# Shaping an antibody against a bacterial ParB/Sulfiredoxin domain protein

The surface this antibody covers has two parts. One is a loop and helix carrying a mix of aromatic, polar and acidic side chains. The other is a strongly acidic stretch near the end of the sequence. Both belong to the target, a bacterial ParB/Sulfiredoxin domain-containing protein. All structures and outcomes here are computed predictions, with no experiment to confirm them.

Target: MRKQYHFRQVGEDTYIWDVHYLVELSRDFPIEEVLLSDIQELNEAYWFPDTHPTTQQMIEHFQLIQQADLSYPIILSADGRVMDGMHRVAKAKLLDHLTIKAVRFEITPPANFINIDEDDLDYAD

Starting antibody Fv: VH: QVQLVQSGAEVKKPGASVKVSCKAFGYQDTHAKIHWVRQAPGQGLEWVGWIAMFRNDTNYAQKFQGRVTMTRDTSISTAYMELSRLRSDDTAVYYCARFDRSKKAFDIWGQGTMVTVSS VL: DIQMTQSPSSVSASVGDRVTIACRASESIDKKLNWYQQRPGKAPQLLIYAADNLESGVPSRFSGSGSGTDFTLTINSLQPEDFATYYCQQYTNGKSTFGGGTKLEIK

Predicted starting complex, target first:
Amino acid sequence: MRKQYHFRQVGEDTYIWDVHYLVELSRDFPIEEVLLSDIQELNEAYWFPDTHPTTQQMIEHFQLIQQADLSYPIILSADGRVMDGMHRVAKAKLLDHLTIKAVRFEITPPANFINIDEDDLDYAD
Amino acid sequence: QVQLVQSGAEVKKPGASVKVSCKAFGYQDTHAKIHWVRQAPGQGLEWVGWIAMFRNDTNYAQKFQGRVTMTRDTSISTAYMELSRLRSDDTAVYYCARFDRSKKAFDIWGQGTMVTVSS
Amino acid sequence: DIQMTQSPSSVSASVGDRVTIACRASESIDKKLNWYQQRPGKAPQLLIYAADNLESGVPSRFSGSGSGTDFTLTINSLQPEDFATYYCQQYTNGKSTFGGGTKLEIK
Repeated sequence: MRKQYHFRQVGEDTYIWDVHYLVELSRDFPIEEVLLSDIQELNEAYWFPDTHPTTQQMIEHFQLIQQADLSYPIILSADGRVMDGMHRVAKAKLLDHLTIKAVRFEITPPANFINIDEDDLDYAD
Repeated sequence: QVQLVQSGAEVKKPGASVKVSCKAFGYQDTHAKIHWVRQAPGQGLEWVGWIAMFRNDTNYAQKFQGRVTMTRDTSISTAYMELSRLRSDDTAVYYCARFDRSKKAFDIWGQGTMVTVSS
Repeated sequence: DIQMTQSPSSVSASVGDRVTIACRASESIDKKLNWYQQRPGKAPQLLIYAADNLESGVPSRFSGSGSGTDFTLTINSLQPEDFATYYCQQYTNGKSTFGGGTKLEIK
């Protein structure tokens, strides 16, 4: 699994979680079936909040959706927001599923980093 | 293969502004940033700042705060750097460069744009 | 801001020589140090990233070393195409700084 980070804007601060850390923390959580209609990100500009995507960027995301493995639960924050697995959410929606497997934090863990430039983060596998 | 192509040389008078373009050929991922680096004749390299191509985000060196504005047009894969209130010591070659996030380095550079500021 | 001090500012050498160029950071930057080569009239080209990793296509006679504040670029057995200006560069906290450059001239 390639190094990945989840970013969330909280006021003027950018909170950053290491996705591998989130996977480890949630490993023993009960897996629940969550309604796709409750996944707010399906109706948001999740991957491209500030611009329109290019055709090549859309192709890249379609490939990631095709490769997504629905046997792995998505990771939700305490407020039900997607921290990992948005390509799995998209795949489940394309397959006309009503629900998706999820784990959910009772308390959203502290961010691993706050206001670190994304290019200072480790992306090496 | 990614390639950066810049606009042509500019001659400006003190007090004017200049806008240099940098068109990217090839794929840019959603994290792509274009950096600007200048070099006065016979001098070293000086970092000006960067713009994110697919987010509303920029970062400018303190020396250029208030005089530089970076923009982009994703429909033509082009970044722009505008420097205002030009003075003679802004005479330089202005490069755009791609930042590689794994290397944390500038692996692809544009050919440079000469900007001459003379009275 | 992190200051990068490069030495020497110029060096005169012959084909076949070994040359060492130094770069010092004003504070520790771990291994976050890159080296670029710039031939006259051309854009810079990446040689070495993360202190000691050769960029693809760079000849093995180039090597980098160092960590923390002190870094070295070494060119073993100089070739005619190596006469250029060399820059070190760091990138931390969303900002970049270059050294002043080292001009390598034919003796």

Antibody residues are marked heavy or light and numbered sequentially along each chain. Each candidate adds a mutation to the working design, meaning the best so far, and is compared with it.

## 1. Heavy K33N

Heavy K33, in CDR-H1, forms salt bridges with target D117, E118 and D119. What happens with a neutral asparagine?

Result: The candidate scores below the working design, and its pose is uncertain. Asparagine probably lacks the reach and charge to engage these acids.

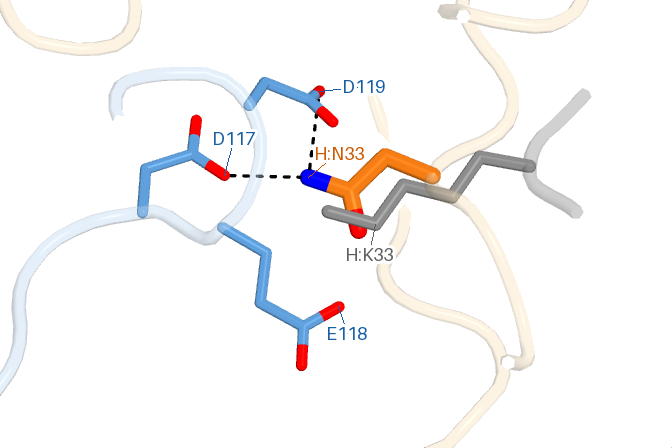
Heavy K33N, with the old side chain in gray, the new one in orange and target D117, E118 and D119 in blue. These views use one predicted model apiece and draw its polar contacts as dashes; some don't hold up in repeat predictions, and the text doesn't count them.

## 2. Heavy N56R

In CDR-H2, heavy N56 rests against target D50, hydrogen bonding through both backbone and side chain. How does arginine compare?

Result: It scores below the working design, with no reliable structure to inspect. The close fit of asparagine may matter more than an opposite charge.

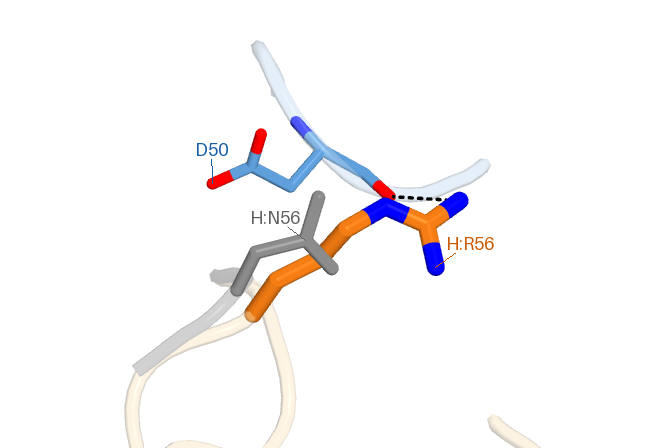
Heavy N56R beside target D50.

## 3. Heavy N56Y

What if tyrosine replaces heavy N56, the hydrogen-bonding partner of target D50?

Result: Tyrosine also scores below the working design and cannot be placed confidently. Both replacements are bulky, suggesting that this site prefers a compact polar residue.

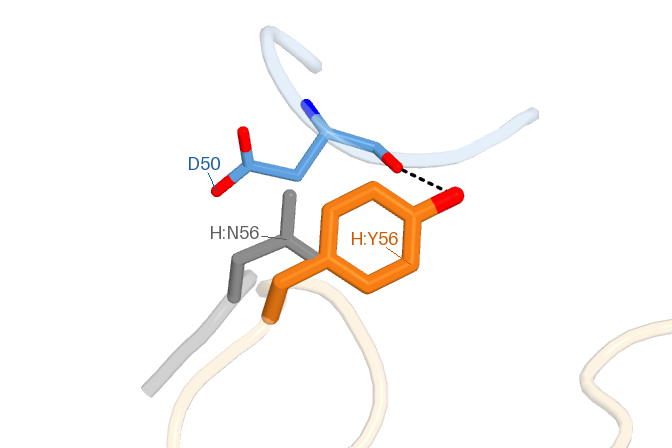
Heavy N56Y with target D50.

## 4. Heavy W50H

Heavy W50, in CDR-H2, only grazes target D117. Does the smaller, more polar histidine suit this spot?

Result: The mutation scores below the working design, leaving the pose unclear. Tryptophan's large ring may support the surrounding antibody loops despite its scant target contact.

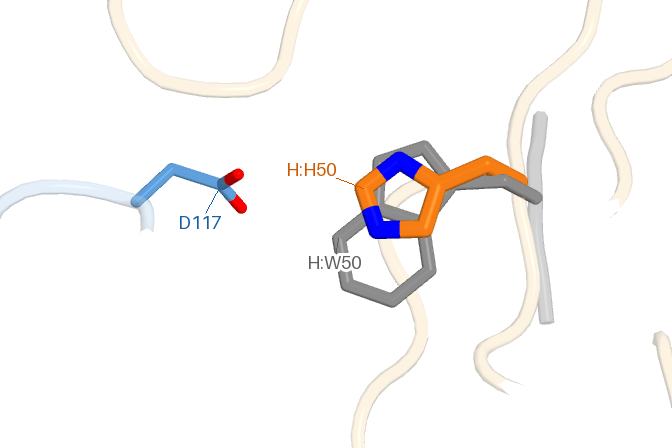
Heavy W50H near target D117.

## 5. Heavy W50Y

Tyrosine offers an aromatic ring and a hydroxyl. How does it fare where heavy W50 brushes target D117?

Result: This candidate scores below the working design. Its contacts are uncertain, but aromatic character alone seems insufficient to replace tryptophan.

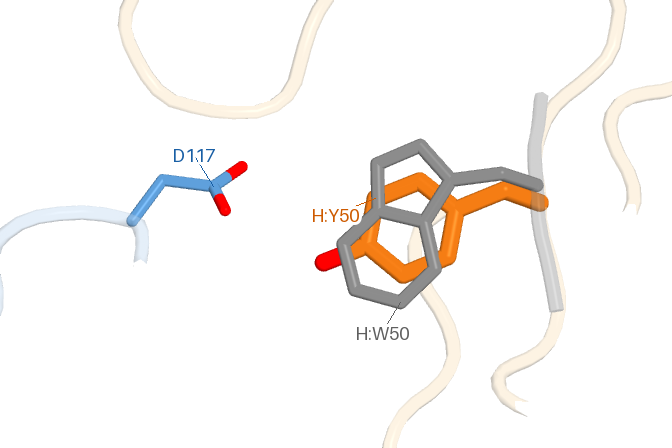
Heavy W50Y alongside target D117.

## 6. Light Y91R

Light Y91, in CDR-L3, hydrogen bonds to target D117 and lies against D119. What does arginine do here?

Result: It scores above the working design and is carried forward. Light R91 forms salt bridges with target D117 and D120, and hydrogen bonds to the backbone of D119 while still resting against it. Positive charge among these acids probably outweighs what heavy K33 gives up: its bridge to target D117 and its packing against E118.

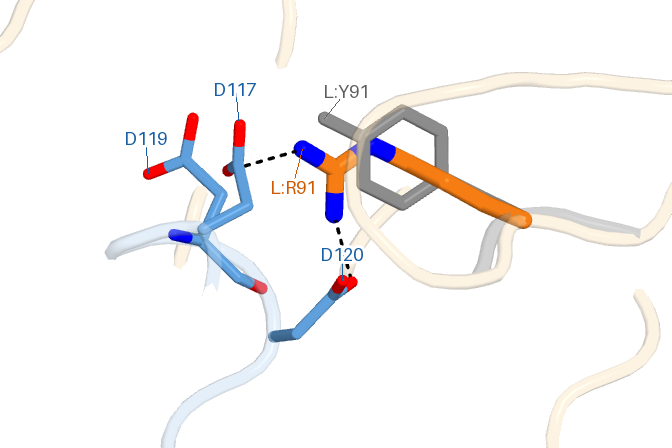
Light Y91R with target D117, D119 and D120.

## 7. Heavy R101M

Heavy R101, in CDR-H3, now pairs with target D119 and meets Y123 through packing and a hydrogen bond. How does methionine, long but uncharged, compare?

Result: Methionine scores far below the working design and yields no dependable pose. Losing arginine's charged, hydrogen-bonding tip is a likely cause.

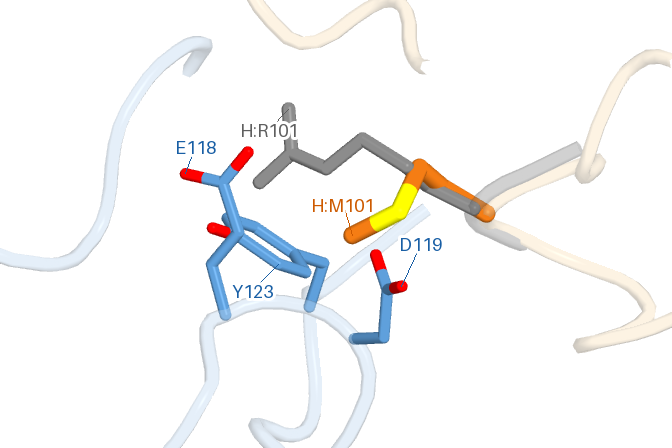
Heavy R101M with target E118, D119 and Y123.

## 8. Heavy T30D

Heavy T30, in CDR-H1, sits against target F48 and Q57. What follows when it becomes aspartate?

Result: The candidate scores far above the working design and takes its place. Heavy D30 keeps the contact with target F48 and hydrogen bonds to Q57 and H61. These bonds to the helix appear to outweigh both the nearby negative charge of target E60 and a change at heavy R55, which trades its salt bridge with target E118 for packing against P49.

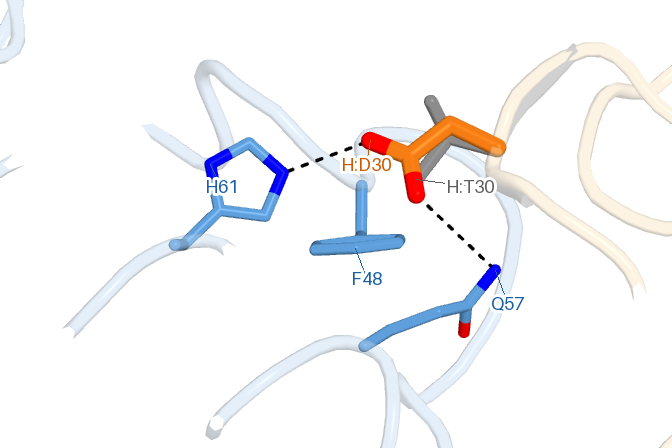
Heavy T30D among target F48, Q57 and H61.

## 9. Heavy R101Y

Heavy R101 engages target D119 and Y123. What is the effect of a tyrosine in its place?

Result: Tyrosine scores far below the working design. It lies against target R2 and D119, but the D119 salt bridge and Y123 contacts disappear, as does the bond from heavy D30 to target Q57. Salt bridges regained by heavy K33 and heavy R55 apparently cannot compensate.

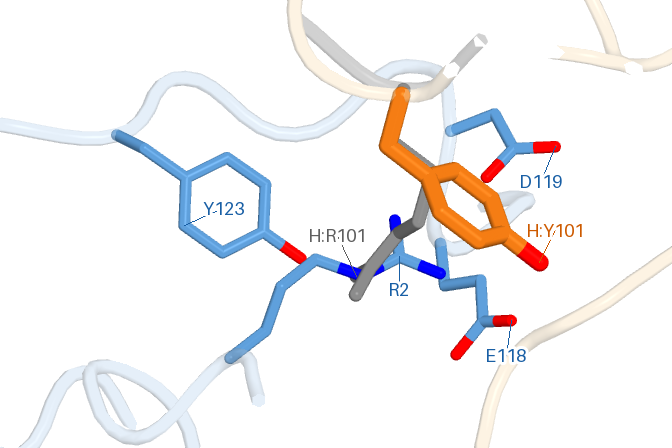
Heavy R101Y with target R2, E118, D119 and Y123.

## 10. Heavy K33Y

Heavy K33 now lies along target E118 and D119, forming salt bridges with both. Does tyrosine suit that setting?

Result: It scores far below the working design, without a trustworthy pose. As with asparagine, removing the positive charge is the likely problem.

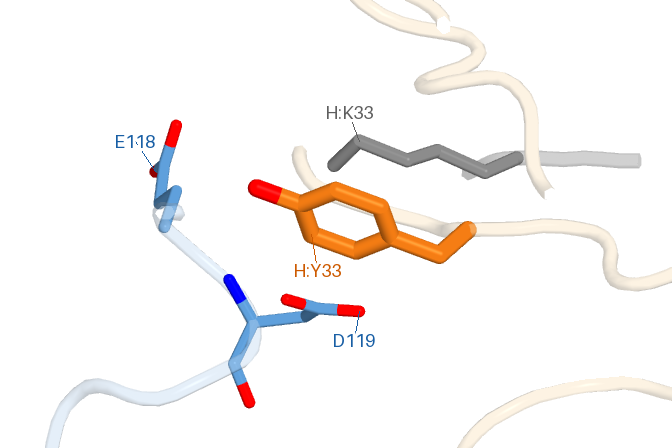
Heavy K33Y beside target E118 and D119.

## 11. Heavy D29E

Heavy D29, in CDR-H1, makes only glancing contact with target Q57. Does lengthening it to glutamate matter?

Result: Glutamate scores above the working design and is kept. It still only skims target Q57, so its own contacts do not explain the gain. The effect may be indirect: heavy R101 gains a salt bridge to target E118, while heavy H31 loses its hydrogen bond to that residue.

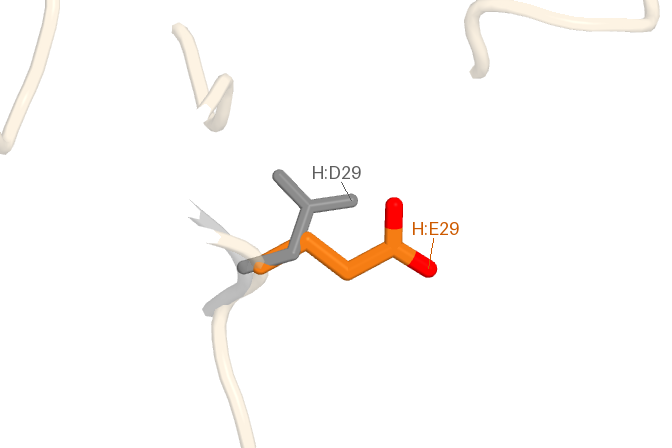
Heavy D29E, with no target residue near enough to be drawn.

## 12. Heavy A52H

Heavy A52, in CDR-H2, has no consistent contact with the target. What does the larger histidine bring?

Result: The mutation scores far below the working design, and its placement is unresolved. Contacts offer no explanation, though the ring might crowd its own loop.

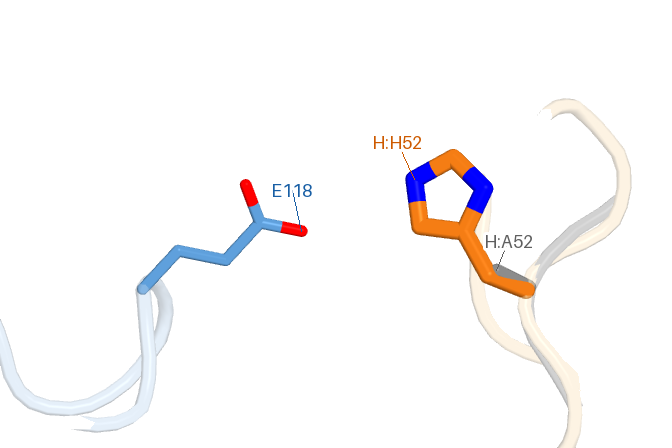
Heavy A52H with target E118.

## 13. Heavy R101K

Heavy R101 now bridges target E118 and D119 while holding Y123. How does lysine, also positive, perform?

Result: Lysine scores far below the working design. Of arginine's contacts it retains only the packing against target Y123. Heavy D30 also loses its bond to target Q57, although heavy H31 and heavy K33 recover contacts. Charge alone seems insufficient without arginine's broad, flat guanidinium group.

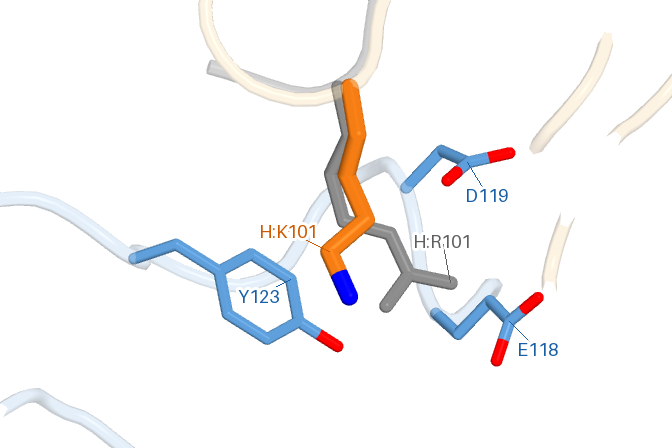
Heavy R101K near target E118, D119 and Y123.

## 14. Heavy R101V

What if a short, branched valine replaces heavy R101 opposite target E118, D119 and Y123?

Result: This candidate scores below the working design. Valine touches target R2 instead of arginine's partners, which probably accounts for the drop. The contacts do not clearly show why it costs less than the other replacements.

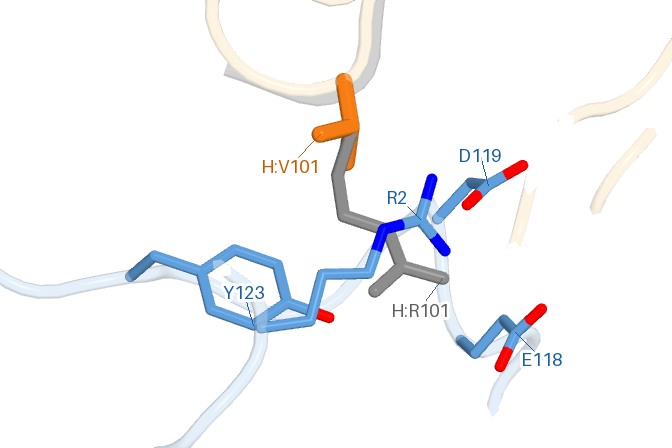
Heavy R101V with target R2, E118, D119 and Y123.

## 15. Heavy M53G

Heavy M53, in CDR-H2, just reaches target T51. What comes of removing its side chain?

Result: Glycine scores far below the working design, with no settled pose. So faint a contact hardly explains this, but glycine may loosen the loop that carries heavy F54 and heavy N56.

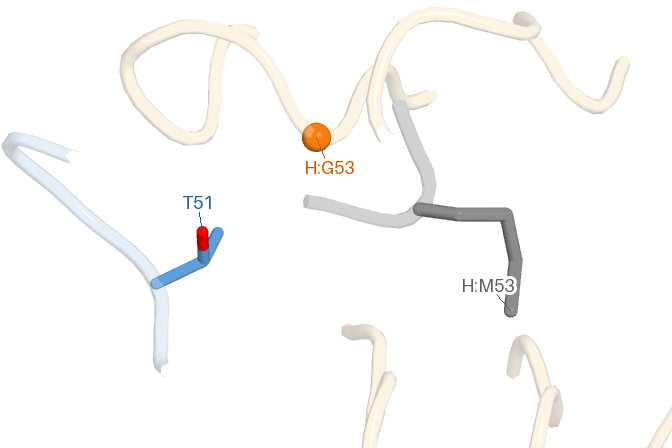
Heavy M53G near target T51.

## 16. Heavy F99R

Heavy F99, in CDR-H3, presses against target D119. How does arginine fare beside this acid?

Result: It scores far below the working design, and its contacts cannot be assigned reliably. The phenyl ring may provide a snug fit that a flexible, charged side chain disrupts.

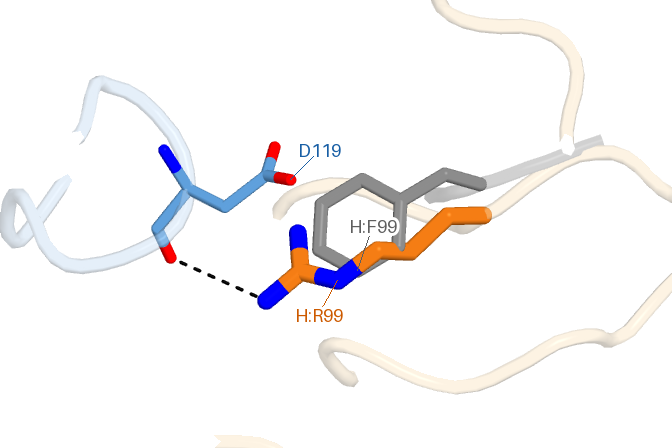
Heavy F99R beside target D119.

## 17. Heavy W50K

Heavy W50 has only marginal contact with target D117. What changes with a positively charged lysine?

Result: The candidate scores below the working design. Lysine forms salt bridges with target D117 and D119, but light R91 loses its bridge to the former and heavy R101 to the latter. The new charge seems to compete for partners already engaged, while sacrificing any support tryptophan provides.

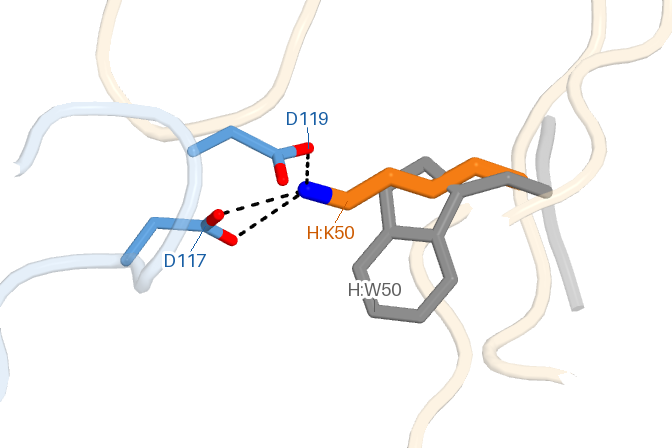
Heavy W50K with target D117 and D119.

## The final design and what the target wants

The best design combines light Y91R, heavy T30D and heavy D29E. It scores far above the start and has a confidently predicted interface.

Final design: VH: QVQLVQSGAEVKKPGASVKVSCKAFGYQEDHAKIHWVRQAPGQGLEWVGWIAMFRNDTNYAQKFQGRVTMTRDTSISTAYMELSRLRSDDTAVYYCARFDRSKKAFDIWGQGTMVTVSS VL: DIQMTQSPSSVSASVGDRVTIACRASESIDKKLNWYQQRPGKAPQLLIYAADNLESGVPSRFSGSGSGTDFTLTINSLQPEDFATYYCQQRTNGKSTFGGGTKLEIK

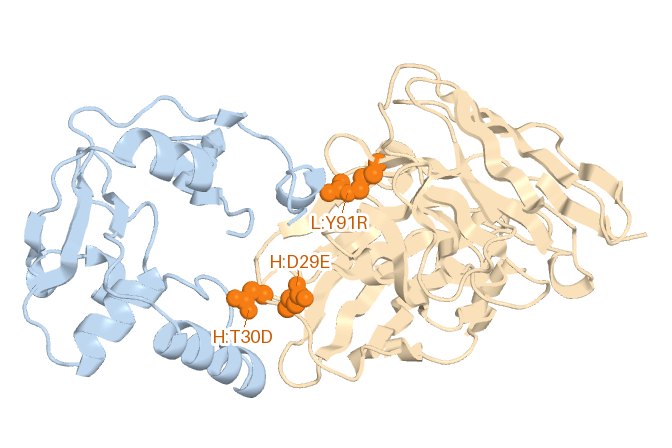
The whole final complex, with the target in pale blue, the antibody in pale orange and the side chains that differ from the start as orange spheres.

Against the target's acidic D117 to D120 stretch, the predictions favor well-placed positive charges: lysine at heavy 33 and arginine at light 91 and heavy 101, the last also engaging target Y123. Heavy F99 adds aromatic packing, while heavy K104 and the backbones of light N93 and light G94 supply hydrogen bonds.

On the target's loop and helix, they favor compact hydrogen-bonding side chains: aspartate at heavy 30 for target Q57 and H61, and asparagine at heavy 56 for target D50. Heavy Y27 and heavy F54 lay their rings against the helix, though neither is varied here. Glutamate is preferred to aspartate at heavy 29.

The predictions argue against replacing heavy R101, even with lysine, adding bulk at heavy 52 or 56, or putting extra positive charge at heavy 50 or 99. They also favor keeping heavy W50 and heavy M53, large side chains that scarcely meet the target but may hold the binding loops in shape.